Mutating a nanobody against a bacterial Dabb family protein

The target, a bacterial Dabb family protein, has this sequence: MQLAPTFVRHIVIFKYKDGSSPEQIQRATDAFRALQEKIPGIRAFEHGINNSPEGKNLNFTHVYTLTFDDLAARDAYLPHPDHAQFGTLLQQLGIVEDVFVIDYLPAS

The binder is a nanobody (VHH) that starts as: EVQLVESGGGVVQPGGSLRLSCAASGFTLDYYRMAWYRQAAGIERELIASILSFGLKKYVDSVKGRFTISRDNSENTMYLQMNSLRAEDTGLYYCARSRGIGDDYGYWGQGTLVTVSS

The site spans helices and strands of the target. The helices contribute Phe32, Leu78, His83, Phe86, Leu90 and Gln91, the strands Val12, Phe14 and the stretch from Glu97 to Phe100, and nearby loops Phe60 and Gly94 to Val96. Much of this surface is hydrophobic, though Glu97 and Asp98 are acidic.

Every structure and outcome here is a prediction, with no experimental measurement behind it. Residues are numbered sequentially along each chain, not by an antibody scheme, and the binder's recognition loops are called CDR1, CDR2 and CDR3. Each design is made from the best design so far and compared with it.

Design 1 makes the mutation Ser98Gly in CDR3, where the serine has no steady contact with the target. The change is predicted to be beneficial. Glycine makes no steady contact either, but other residues adjust: binder Leu56 reaches target Gln91, binder Lys58 forms a salt bridge with target Glu97, and binder Ile101 meets target Phe60, while binder Arg33 loses a hydrogen bond to the backbone of target Val99. Glycine may act indirectly, by letting the loop settle differently. It is carried forward.

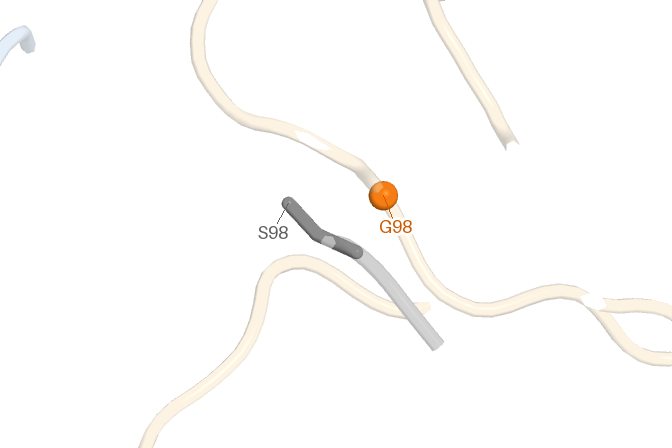
Ser98Gly is shown with the old side chain gray and the new residue orange; target residues are blue in close-ups, but none is near enough to appear here. These views use one predicted model apiece and draw its polar contacts as dashes; some don't hold up in repeat predictions, and the text doesn't count them.

Design 2 combines Leu52Gly, Ile101Leu and the reversion Gly98Ser. Binder Leu52 grazes target Glu97 and Asp98, binder Ile101 lies against target Phe60 and Phe100, and binder Gly98 has no steady partner. This is a far poorer predicted binder, and it cannot be placed reliably on the target. Since the starting design accommodates Ser98, the other two mutations are the likelier causes.

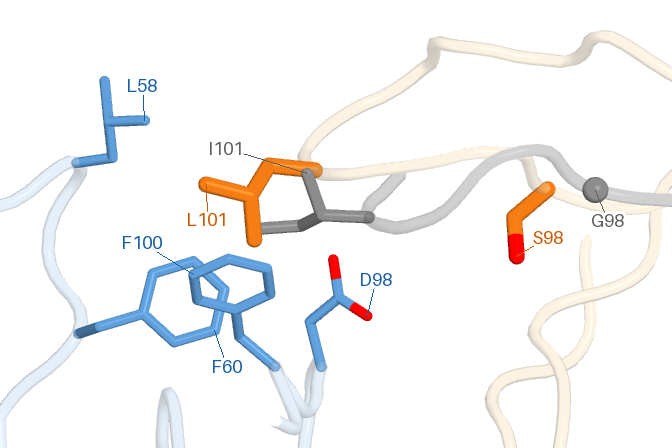
Ile101Leu and Gly98Ser are shown with target Leu58, Phe60, Asp98 and Phe100.

Design 3 carries Tyr31Trp, Phe54Ser and Leu56His. Binder Tyr31 rests on target Leu78, and binder Leu56 on target Leu90, Gln91 and Val96. Binder Phe54 sits among target Val12, Phe14, Phe32, His83, Phe86 and Leu90. The set is predicted to be strongly deleterious, and no dependable binding mode emerges. Putting a small polar serine in a largely hydrophobic pocket is a plausible cause, although that mutation is not tested alone.

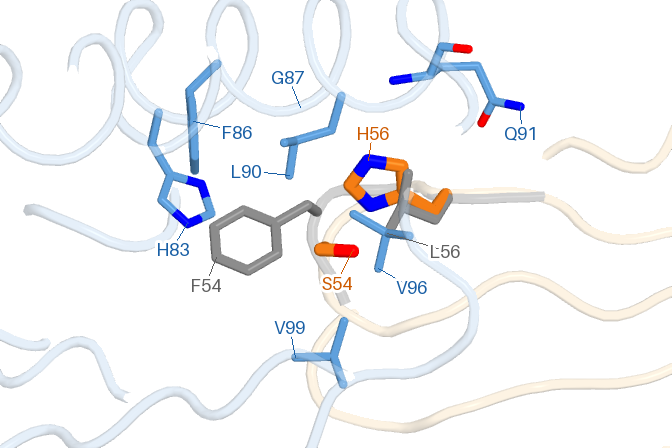
Phe54Ser and Leu56His are laid onto the earlier pose, near target His83, Phe86, Leu90, Gln91 and Val96.

Design 4 introduces Arg33Pro, Gly55Arg and Leu56Ile. Binder Arg33 forms a salt bridge with target Asp98, binder Gly55 brushes target Gln91, and binder Leu56 covers target Leu90, Gln91 and Val96. Predicted binding is much poorer, with the arrangement of the complex left uncertain. Proline cannot keep the salt bridge and may distort the backbone, but the other mutations could share the blame.

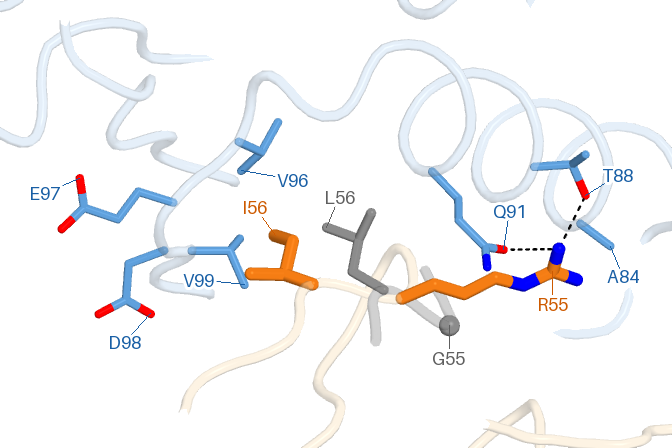
Leu56Ile and Gly55Arg appear beside target Ala84, Thr88, Gln91 and Val96 to Val99.

Design 5 makes Ser53Met, Lys57Gly and Gly102His. Binder Ser53 touches target Val99, while the backbones of binder Lys57 and Gly102 hydrogen bond to target Gln91 and Asp98, respectively. Together the mutations are predicted to be highly deleterious, and the binder finds no convincing position. Two small residues at the interface become bulky, so crowding is possible, as is a loosening of CDR2 by the new glycine.

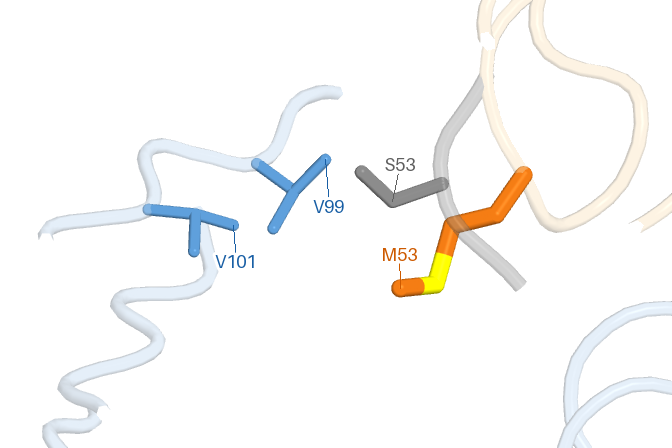
Ser53Met is shown with target Val99 and Val101.

Design 6 has the single mutation Leu52Pro, at a CDR2 residue that only skims target Glu97 and Asp98. The result is a far poorer predicted binder with no trustworthy pose. So little direct contact is at stake that the cause probably lies within the binder: proline lacks a backbone NH and restricts backbone angles, which could misshape CDR2.

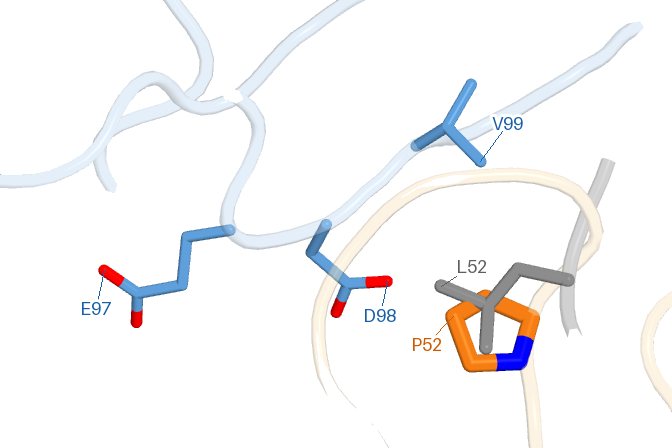
Leu52Pro appears next to target Glu97, Asp98 and Val99.

Design 7 pairs Tyr31Phe with Ile101Val. The tyrosine contacts target Leu78, and the isoleucine target Phe60 and Phe100. The pair is predicted to be deleterious. Both new residues keep those partners, and binder Arg33 even regains its hydrogen bond to the backbone of target Val99, so the contacts do not explain the decline. Valine may fill the space less well, or the tyrosine hydroxyl may matter.

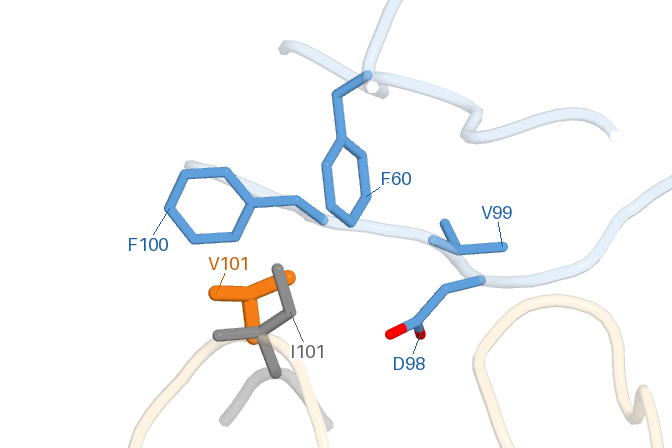
Ile101Val is shown with target Phe60, Asp98, Val99 and Phe100.

Design 8 brings together Tyr32His, Leu52Ile and Ile101Ser. Binder Tyr32 has no steady target contact, binder Leu52 lightly meets target Glu97 and Asp98, and binder Ile101 leans on target Phe60 and Phe100. The predicted effect is strongly deleterious, and no reliable interface is modelled. Serine would offer those aromatic rings little hydrophobic surface, though its effect cannot be separated from the others.

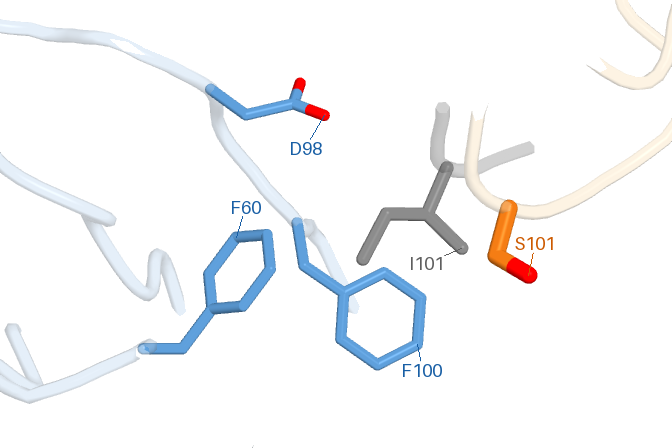
Ile101Ser is laid onto the earlier pose, beside target Phe60, Asp98 and Phe100.

Design 9 makes Gly55Ser and Lys58Tyr in CDR2. The glycine just reaches target Gln91, and the lysine forms a salt bridge with target Glu97 and a hydrogen bond to its backbone. This is a better predicted binder. Binder Ser55 still only brushes target Gln91, and binder Tyr58 has no steady partner, so the contacts leave the gain unexplained. They do suggest that this salt bridge is dispensable. Both mutations join Gly98 in the best design so far.

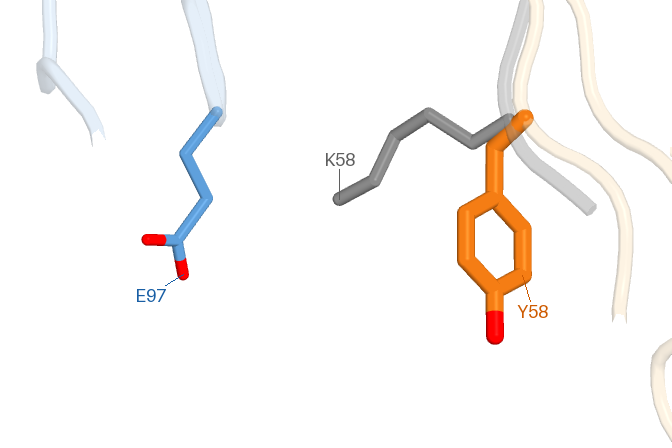
Lys58Tyr is shown with target Glu97.

Design 10 tests Leu56Tyr alone, replacing a leucine that sits against target Leu90, Gln91 and Val96. The mutation is predicted to be strongly deleterious, leaving the binder's placement uncertain. The larger ring may be hard to accommodate with the surrounding binder residues as they stand.

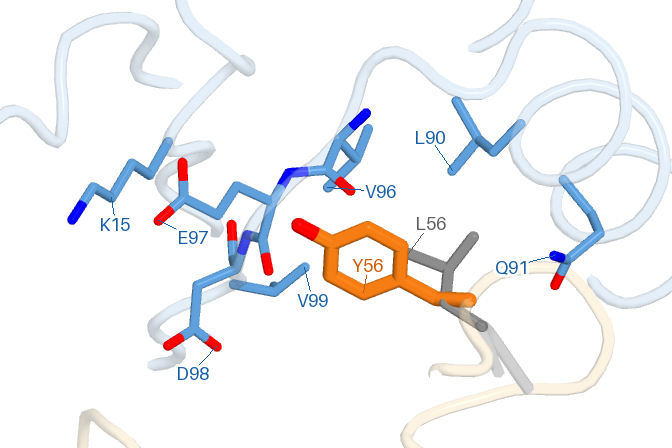
Leu56Tyr is laid onto the earlier pose, near target Lys15, Leu90, Gln91 and Val96 to Val99.

Design 11 makes Tyr58His, where the tyrosine has no steady hold on the target. The change is predicted to be roughly neutral. Histidine adds a hydrogen bond to the backbone of target Glu97, but such a bond may only repay the cost of taking polar groups out of water. The best design so far keeps Tyr58.

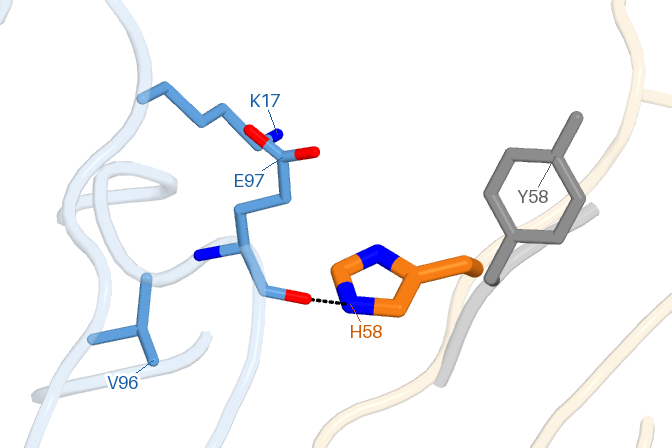
Tyr58His appears with target Lys17, Val96 and Glu97.

Design 12 tests Leu52Ile by itself. In the best design so far, this leucine rests against target Asp98. The variant is a much poorer predicted binder, without a dependable pose. Isoleucine is the same size as leucine but branches closer to the backbone, which may disturb CDR2 in this particular sequence.

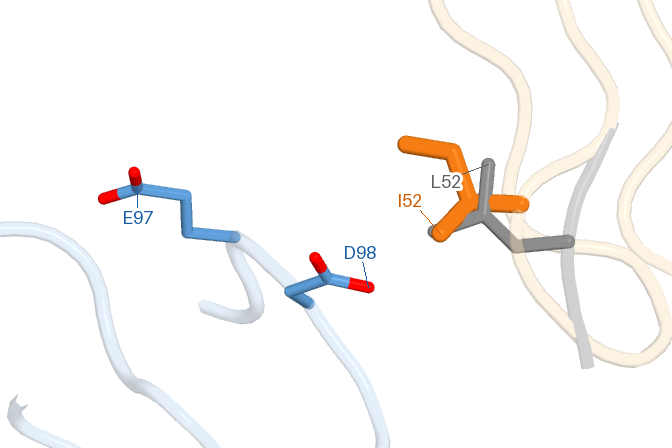
Leu52Ile is laid onto the earlier pose, next to target Glu97 and Asp98.

Design 13 combines Leu52Ile, Leu56Tyr and Tyr58His. Binder Leu52 contacts target Asp98, binder Leu56 contacts target Leu90, Gln91 and Val96, and binder Tyr58 has no steady partner. The combination is predicted to be highly deleterious, and its contacts cannot be read with confidence. This agrees with the single mutations, two of which are very costly in the same background.

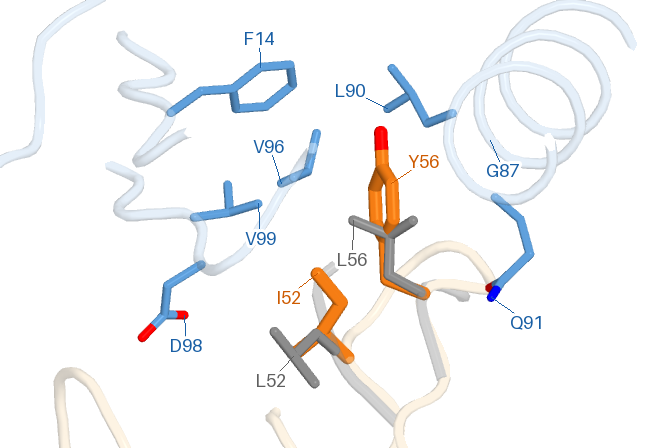
Leu56Tyr and Leu52Ile are laid onto the earlier pose, among target Phe14, Leu90, Gln91, Val96 and Asp98.

Design 14 carries Tyr31Asp and Leu52Gly, at residues that lie on target Leu78 and Asp98, respectively. Predicted binding is far poorer, and no clear binding mode appears. Aspartate is an unlikely partner for a leucine, and glycine may leave CDR2 unsupported. Design 2 also contains Leu52Gly, but neither design isolates it.

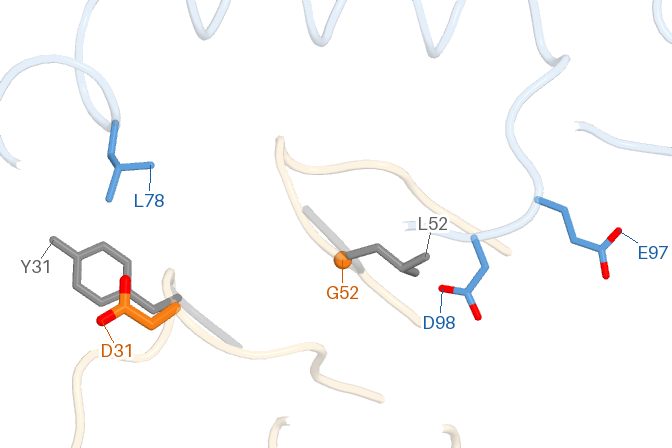
Leu52Gly and Tyr31Asp are laid onto the earlier pose, with target Leu78, Glu97 and Asp98.

Design 15 makes Leu52Ile, Ser53Ala and Leu56Tyr. Binder Leu52 touches target Asp98, binder Ser53 target Val99, and binder Leu56 target Leu90, Gln91 and Val96. The set is predicted to be strongly deleterious, with no reliable placement on the target. Alanine evidently does not rescue the other two mutations here, and its own effect is unknown.

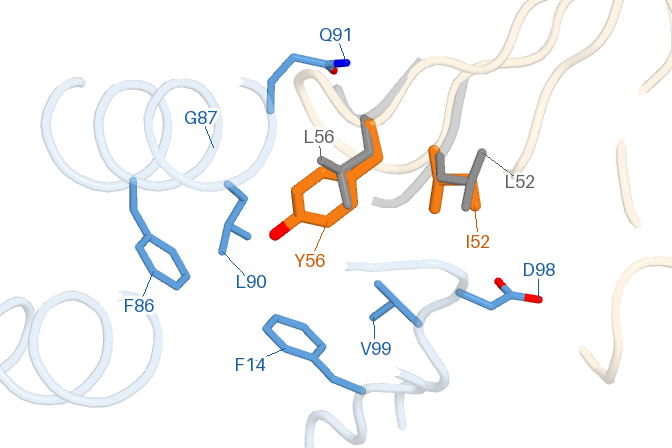
Leu56Tyr and Leu52Ile are laid onto the earlier pose, near target Phe14, Phe86, Leu90, Gln91, Asp98 and Val99.

Design 16 introduces Tyr31Trp, Ile101Asn and Gly102Leu. Binder Tyr31 meets target Leu78, binder Ile101 meets target Phe60 and Phe100, and the backbone of binder Gly102 hydrogen bonds to target Asp98. This is a far poorer predicted binder. The tryptophan stays on target Leu78. The asparagine lies against target Phe100 and Val101 and hydrogen bonds to the latter's backbone, while the leucine takes over target Phe60. Gone are the backbone bond to target Asp98 and the contact of binder Ser53 with target Val99. The new contacts probably fail to make up for the original fit of CDR3, though no one mutation can be blamed.

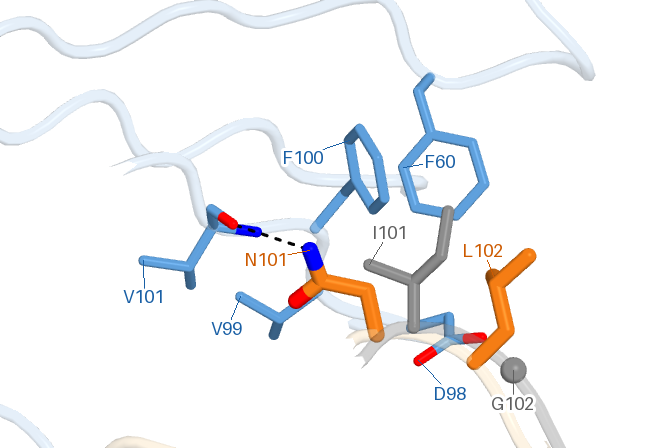
Ile101Asn and Gly102Leu are shown with the old binder laid onto the new pose, beside target Phe60 and Asp98 to Val101.

Design 17 makes Lys57Pro, at a residue whose backbone hydrogen bonds to target Gln91. The mutation is predicted to be highly deleterious. Proline only grazes that glutamine, and the binder shifts. Binder Ser55 now hydrogen bonds to target Gln91 and Val96, and binder Leu52 replaces binder Ser53 against target Val99, but binder Phe54 loses touch with target Val12 and Phe32. A likely reading is that proline breaks a backbone anchor and partly unseats the phenylalanine from its pocket.

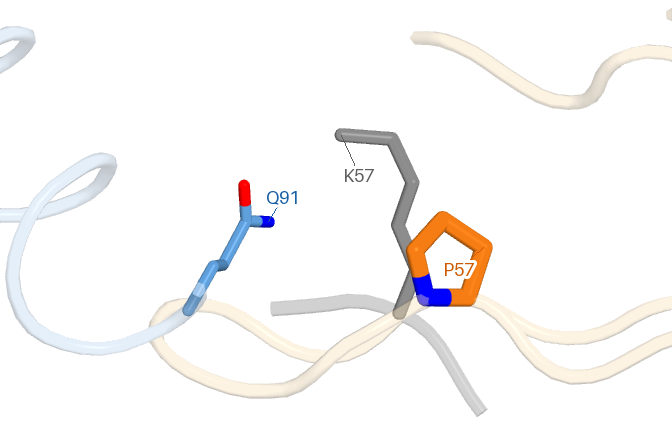
Lys57Pro is shown with target Gln91.

Design 18 combines Tyr32His, Leu56Tyr and Tyr58His. Neither of the old tyrosines has a steady target contact, while the leucine lies on target Leu90, Gln91 and Val96. The combination is predicted to be beneficial. Binder Tyr56 keeps the leucine's partners, adds target Gly94, and hydrogen bonds to the backbone of target Ile95 and Val96. Binder His58 rests on target Glu97 and bonds to the backbone of target Val96 and Glu97, while binder Phe54 gives up a contact with target Val99.

Alone, Leu56Tyr is predicted to be very costly and Tyr58His neutral, so the effects do not simply add. Histidine at binder position 58 may leave room for the new ring and help it engage the target backbone. Yet design 13 has the same pair, so having His32, keeping Leu52, or both must also matter in this binder. All three mutations are carried forward.

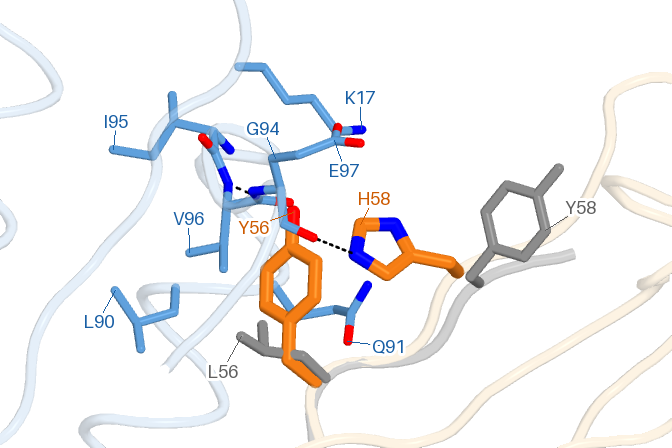
Leu56Tyr and Tyr58His appear with target Lys17, Leu90, Gln91 and Gly94 to Glu97.

Design 19 makes Asp30Ser, Leu52Ile and Ser53Ala. Binder Asp30 has no steady partner, binder Leu52 now skims target Glu97, Asp98 and Val99, and binder Ser53 touches target Val99. The result is a better predicted binder, and the mutations are kept. Binder Ile52 settles against target Asp98, binder Ala53 stays on target Val99, and binder Phe54 regains that valine, while binder Ser30 makes no steady contact. Alanine may suit a valine better than serine does, but no mutation can take sole credit. Leu52Ile also occurs in designs 8, 12, 13 and 15, all far poorer predicted binders, so its acceptance here seems to depend on the accumulated changes in CDR1 and CDR2.

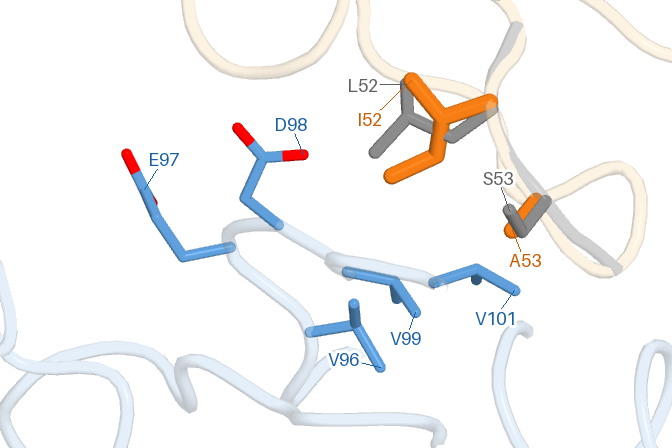
Leu52Ile and Ser53Ala are shown with target Val96 to Val99 and Val101.

Design 19 is the best overall, a far better predicted binder than the start, with a confidently modelled interface. It carries Asp30Ser, Tyr32His, Leu52Ile, Ser53Ala, Gly55Ser, Leu56Tyr, Lys58His and Ser98Gly.

Its sequence is: EVQLVESGGGVVQPGGSLRLSCAASGFTLSYHRMAWYRQAAGIERELIASIIAFSYKHYVDSVKGRFTISRDNSENTMYLQMNSLRAEDTGLYYCARGRGIGDDYGYWGQGTLVTVSS

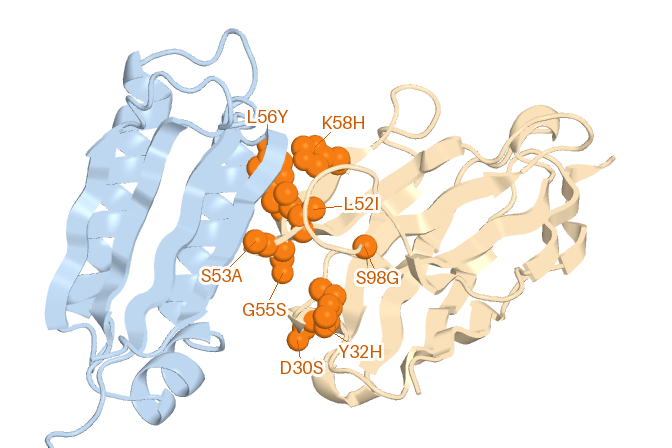
The final complex is shown with the target pale blue, the binder pale orange, and the side chains that differ from the start as orange spheres.

Against this target, the predictions favor an interface built around CDR2. Binder Phe54 places an aromatic ring in the hydrophobic pocket between the target's helices and strands, with a small residue at binder position 53 against target Val99. Binder position 52 does best with leucine or, in the final context, isoleucine. Binder Tyr56 and His58, favored together in the company of His32, hydrogen bond to the target backbone from Ile95 to Glu97, and the backbone of binder Lys57 holds target Gln91. Around this core, the favored designs keep binder Tyr31 on target Leu78, binder Arg33 and the backbone of binder Gly102 on target Asp98, and the hydrophobic binder Ile101 on target Phe60 and Phe100. Glycine at binder position 98 appears to help indirectly.

The predictions disfavor proline at binder positions 52 and 57. With less certainty, because the mutations come in groups, they also disfavor a binder with proline at 33, glycine at 52, a small polar residue at 54 or 101, or bulk at 53 or 102. Binder Ile52 and Tyr56 are each predicted to be strongly deleterious when introduced alone, so they are favored only along with the residues that accompany them in the better designs.